Engineer: The target is a bacterial SMI1/KNR4 family protein. Its site is largely loops, rich in aspartate and flanked by aromatic residues and arginines. The binder is an antibody Fv, numbered sequentially along each chain.

Target: MKLLNAKELYDTFEYPESFQKVVELNLIDYDLWYLMSNEQVLTRIEGLKNRYPNRKLIPFARRDDSDDIACFEIGKADKVEIIHDFTGVGYEQRKEFETFWDWFKSAIDEMVEYNE

Starting design: VH: DVQLQESGPSLVKPSQTLSLTCSVTGDSITDKMQSWIRKFPGNRLEYMGFVSRSGKIHYNPSLKSRISITRDTSKNQYYLDLNSVTTEDTATYYCANGAPLYWGQGTLVTVSA VL: DIVLTQSPATLSVTPGNSVSLSCRASQSVDEDLHWYQQKSHESPRLLIKYAYVLMSGIPSRFSGSGSGTDFTLSINSVETEDFGMYFCQQTKSLLVTFGGGTKLEIK

Analyst: Every structure and change in binding here is computed, and none is measured. At the start, VH covers target Asp64 and Asp65, while VL reaches target His84, Tyr91, Arg94 and Tyr114.

Engineer: What does Y52V in VL CDR-L2 do in the first round?

Analyst: The modelled interface improves, making this the best design so far. The tyrosine rests against target Tyr91, whereas valine finds no lasting partner, so the contacts do not explain the gain.

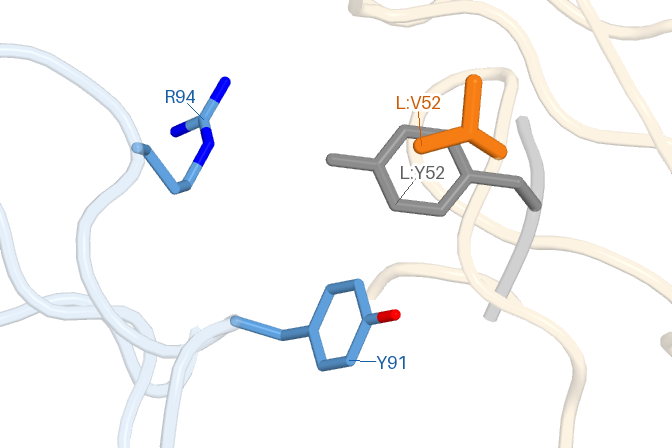
VL Y52V near target Tyr91 and Arg94, with the old side chain gray, the new one orange and target residues blue. Only one of the repeated predictions is pictured each time, with dashes for its possible hydrogen bonds; the text follows the consensus of the predictions, so the two can differ.

Engineer: And Y50M, in the same VL loop?

Analyst: It is predicted to be harmful and is dropped. Tyr50 lies against target His84 and Arg94, and with methionine the antibody cannot be placed reliably. A flat ring probably suits that surface better than a flexible chain.

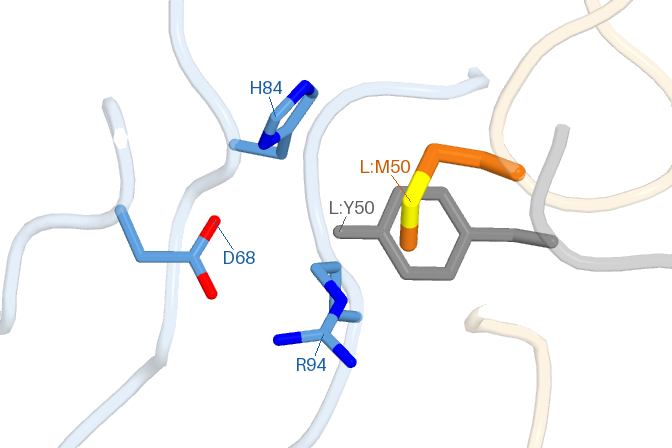
VL Y50M with target Asp68, His84 and Arg94.

Engineer: How does S52L in VH CDR-H2 fare?

Analyst: It comes out level in the prediction, so serine stays. Leucine gives up the hydrogen bond to target Asp64, though it still touches that residue and reaches target Tyr114. The exchanges seem to cancel.

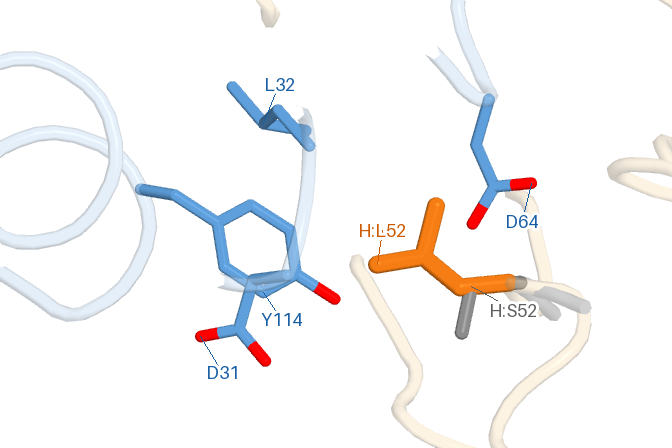
VH S52L, with the old binder laid onto the new pose, near target Asp31, Leu32, Asp64 and Tyr114.

Engineer: What about K32Q in VH CDR-H1?

Analyst: This mutation comes out ahead in the prediction and is kept. Lysine forms a salt bridge with target Asp67, which glutamine only grazes. VL meanwhile gains contacts with target Tyr91 and Glu113, so the benefit may be indirect.

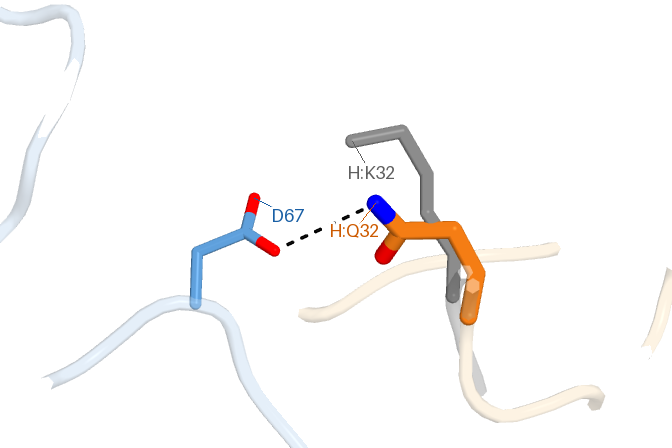
VH K32Q beside target Asp67.

Engineer: Suppose VL goes back to tyrosine, with V52Y.

Analyst: That is predicted to be harmless but no help, and valine remains. Both side chains now lean on target Tyr91, which suggests that valine's earlier advantage depends on the surrounding design.

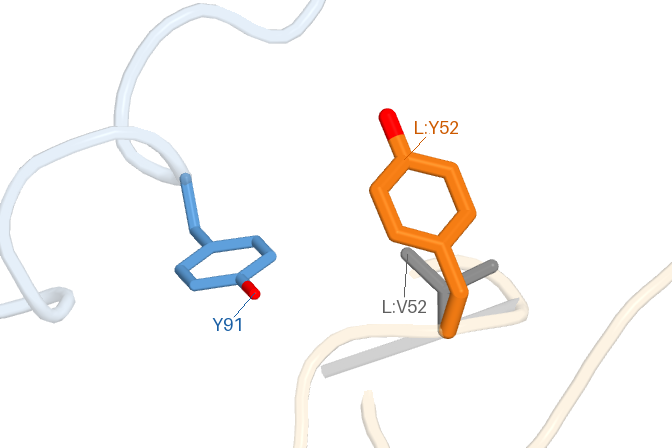
VL V52Y beside target Tyr91.

Engineer: The next round combines VH S52M and VL V52D.

Analyst: The modelled interface deteriorates, and the pair is discarded. Methionine trades serine's hydrogen bond for packing against target Leu32, Asp64 and Tyr114. Aspartate loses valine's contact with target Tyr91, and the antibody shifts. This round alone cannot assign the blame.

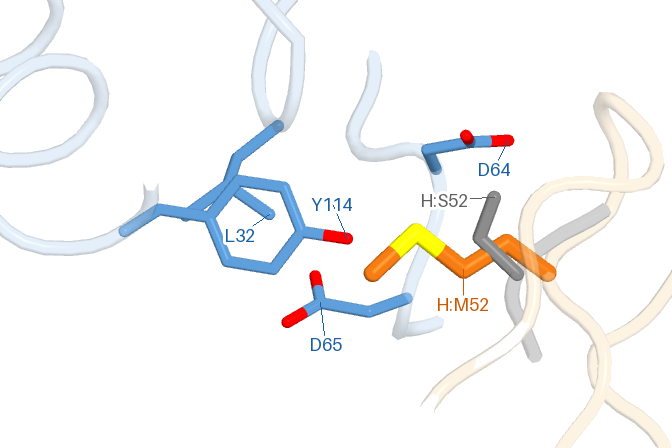
VH S52M with target Leu32, Asp64, Asp65 and Tyr114.

Engineer: And VH S52M alone?

Analyst: It is predicted to stabilize the complex and joins the best design so far. The hydrogen bond to target Asp64 goes, but methionine spreads across target Leu32, Asp64, Asp65 and Tyr114. Its longer, unbranched chain plausibly fits where leucine falls short. That also points to VL V52D as the previous round's liability.

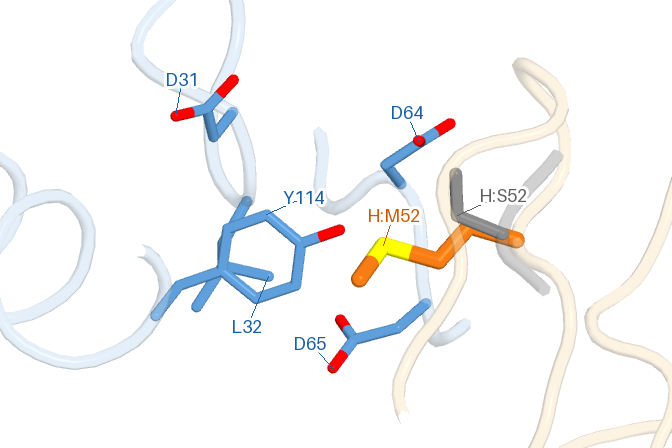
VH S52M among target Asp31, Leu32, Asp64, Asp65 and Tyr114.

Engineer: What happens with V53A in VL CDR-L2?

Analyst: Alanine is superior by the score and carries forward. Valine presses on target Thr87 and Tyr91, while alanine only brushes them and His84. Elsewhere, VH Asp31 gains a salt bridge with target Arg62, and VH Lys56 with target Asp31. Less bulk may let the antibody settle differently.

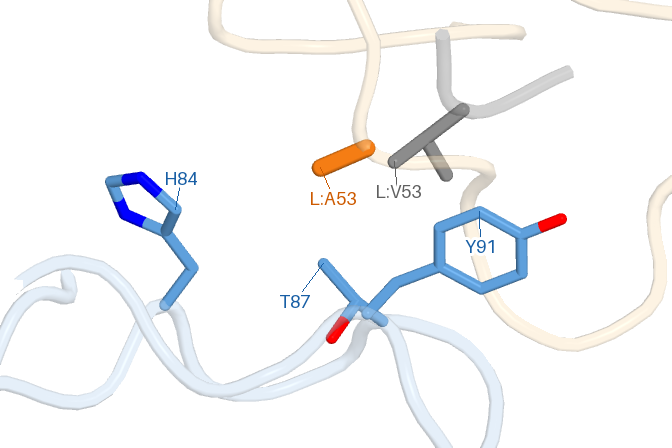
VL V53A with target His84, Thr87 and Tyr91.

Engineer: How about VL V52D together with L94K in CDR-L3?

Analyst: The prediction is about unchanged, and neither is adopted. Aspartate replaces a faint touch on target Tyr91 with a salt bridge to target Arg94. Lysine keeps leucine's contact with target Tyr114 and hydrogen-bonds to its backbone. VH Met52 loses some packing, however, perhaps offsetting those gains.

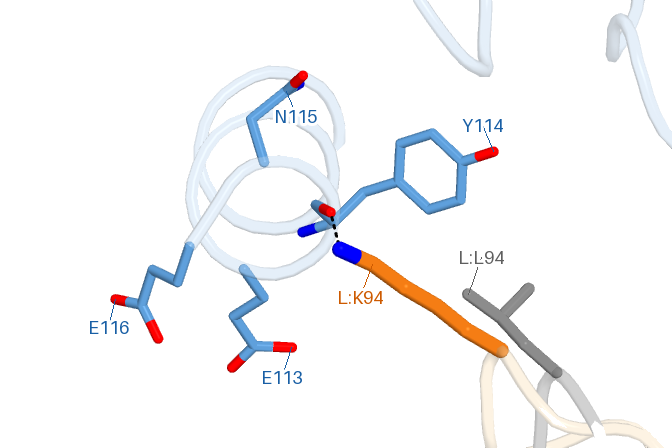
VL L94K with target Glu113, Tyr114, Asn115 and Glu116.

Engineer: What does D31N do in VH CDR-H1?

Analyst: It ties by the score, so aspartate stays. Asparagine loses the salt bridge to target Arg62 and scarcely reaches it, suggesting that this bridge contributes little.

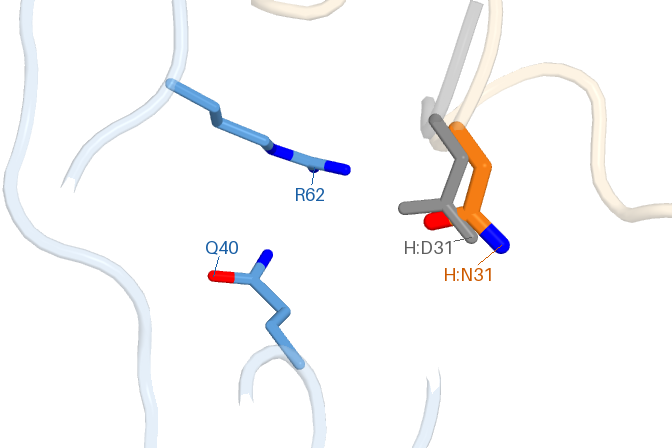
VH D31N near target Gln40 and Arg62.

Engineer: And VH D31E?

Analyst: The modelled interface holds steady, and the mutation is left out. Glutamate preserves the bridge to target Arg62, so the position appears to tolerate extra length as well as loss of charge.

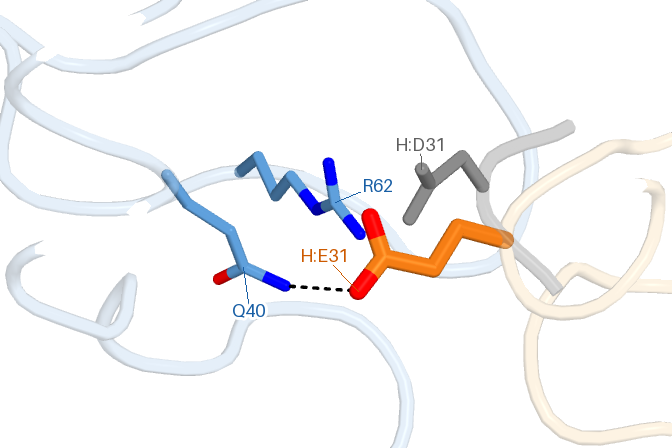
VH D31E near target Gln40 and Arg62.

Engineer: What if VH D31N comes with VL L94K?

Analyst: The pair is predicted to be harmless, without earning a place. The bridge to target Arg62 disappears again, and lysine adds its backbone hydrogen bond to target Tyr114. VH Met52 slips off target Leu32 and Asp65.

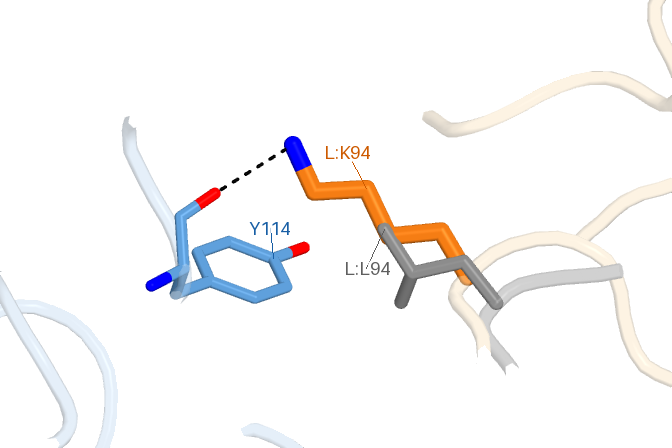
VL L94K beside target Tyr114.

Engineer: Another round pairs VL L94K with Q34R in VH CDR-H1.

Analyst: Together they come out ahead in the prediction, and both are kept. Lysine again adds the hydrogen bond to target Tyr114, while neither residue at VH position 34 holds a target contact. VH Asp31 leaves target Arg62 to hydrogen-bond with Tyr34 and Gln40, and VH Gln32 bonds to the backbone of target Ser66. Since the other L94K pairings are neutral, arginine may be reshaping CDR-H1, but it is never tested alone.

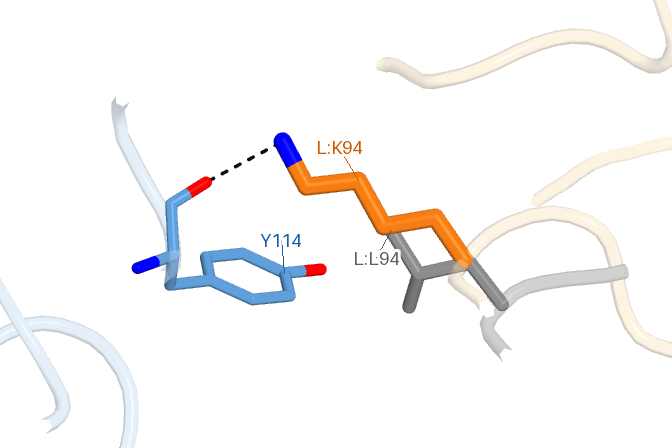
VL L94K with target Tyr114.

Engineer: How does VH Q32R compare with the best design so far?

Analyst: They are about equal by the score, so glutamine remains. Arginine retains the hydrogen bond to target Ser66 and forms a salt bridge with Asp67, but it also approaches target Arg62. Repulsion may cancel the attraction.

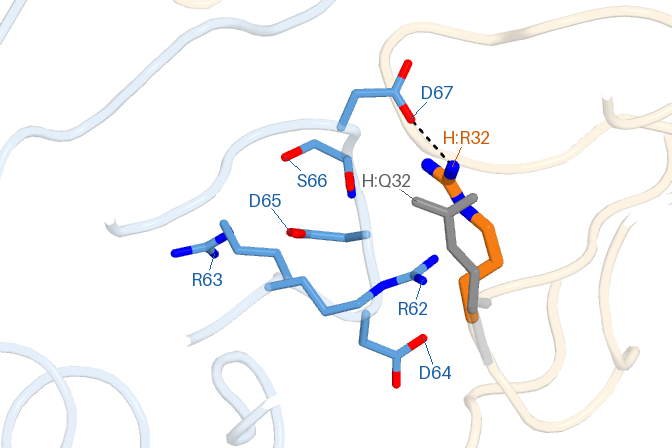
VH Q32R along target Arg62 through Asp67.

Engineer: What about R53A in VH CDR-H2 with VL K94N?

Analyst: The combination is predicted to destabilize the complex and is rejected. Alanine keeps the backbone hydrogen bond to target Asp64 but loses arginine's salt bridge to Asp29 and its packing against Tyr34 and Asp64. Asparagine still touches target Tyr114, without lysine's hydrogen bond. Either shortening could be responsible.

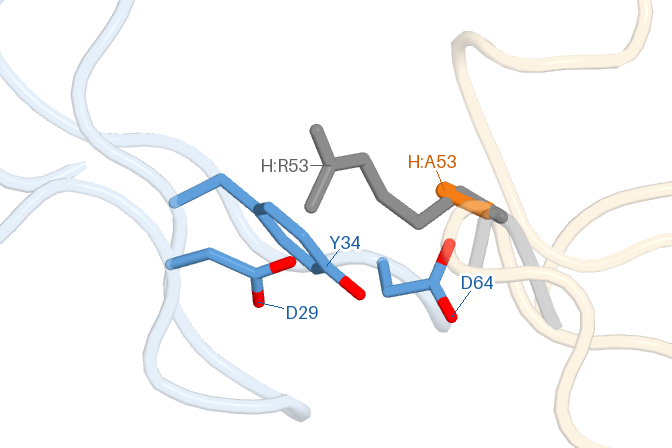
VH R53A with target Asp29, Tyr34 and Asp64.

Engineer: And E31D in VL CDR-L1?

Analyst: The prediction hardly moves, and glutamate stays. It has no stable partner, and aspartate merely skims target Arg94, so the position looks peripheral.

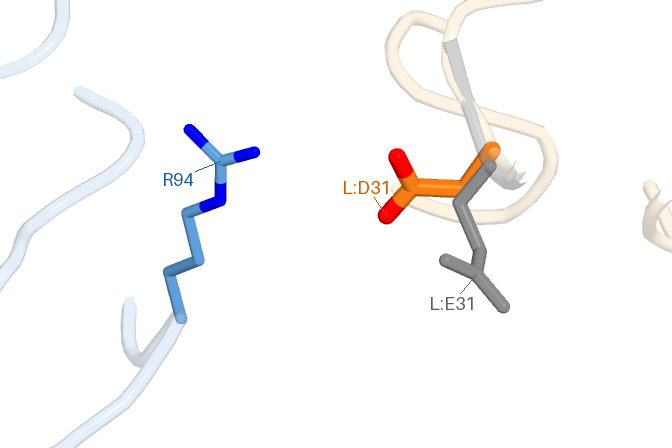
VL E31D near target Arg94.

Engineer: What does S56D do in VL CDR-L2?

Analyst: It is predicted to be neutral and is not retained. Both residues sit against target Thr87 and share a main-chain hydrogen bond with target Phe86, a bond that needs no particular side chain.

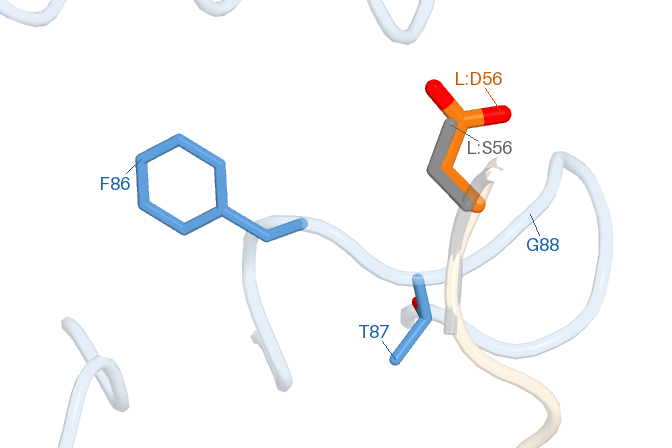
VL S56D with target Phe86, Thr87 and Gly88.

Engineer: Which design is best overall?

Analyst: The one carrying VH K32Q, Q34R and S52M with VL Y52V, V53A and L94K. It comes out far ahead of the start in the prediction, and its interface is modelled with confidence.

Final design: VH: DVQLQESGPSLVKPSQTLSLTCSVTGDSITDQMRSWIRKFPGNRLEYMGFVMRSGKIHYNPSLKSRISITRDTSKNQYYLDLNSVTTEDTATYYCANGAPLYWGQGTLVTVSA VL: DIVLTQSPATLSVTPGNSVSLSCRASQSVDEDLHWYQQKSHESPRLLIKYAVALMSGIPSRFSGSGSGTDFTLSINSVETEDFGMYFCQQTKSKLVTFGGGTKLEIK

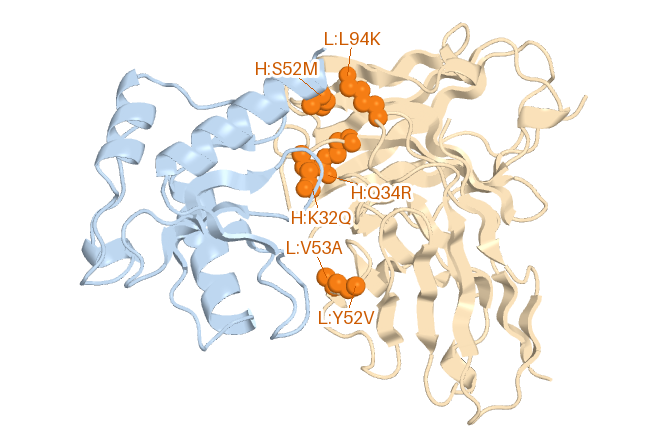
The whole final complex, with the target pale blue, the binder pale orange and side chains that differ from the start as orange spheres.

Engineer: So what does this target want from a binder?

Analyst: The predictions favor long side chains around its acidic loops. VH Met52 covers target Asp64 and Tyr114, while VH Arg53 and Lys56 pair with target Asp29 and Asp31. VL Lys94 reaches the backbone of target Tyr114, though its gain appears only alongside VH Arg34. Main-chain hydrogen bonds tie VH Met33 and Ala99 to target Asp64 and Asp65, and VL Leu54 and Ser56 to target Gly88 and Phe86.

They also favor tyrosine at VL position 50, against target His84, a small residue at VL position 53, and glutamine over lysine at VH position 32. They argue against methionine at VL position 50 and against shortening VH Arg53 and VL Lys94 together, and aspartate at VL position 52 appears only in level or inferior designs. An extra salt bridge is no reliable route to stronger predicted binding here, where fit seems to matter as much as charge.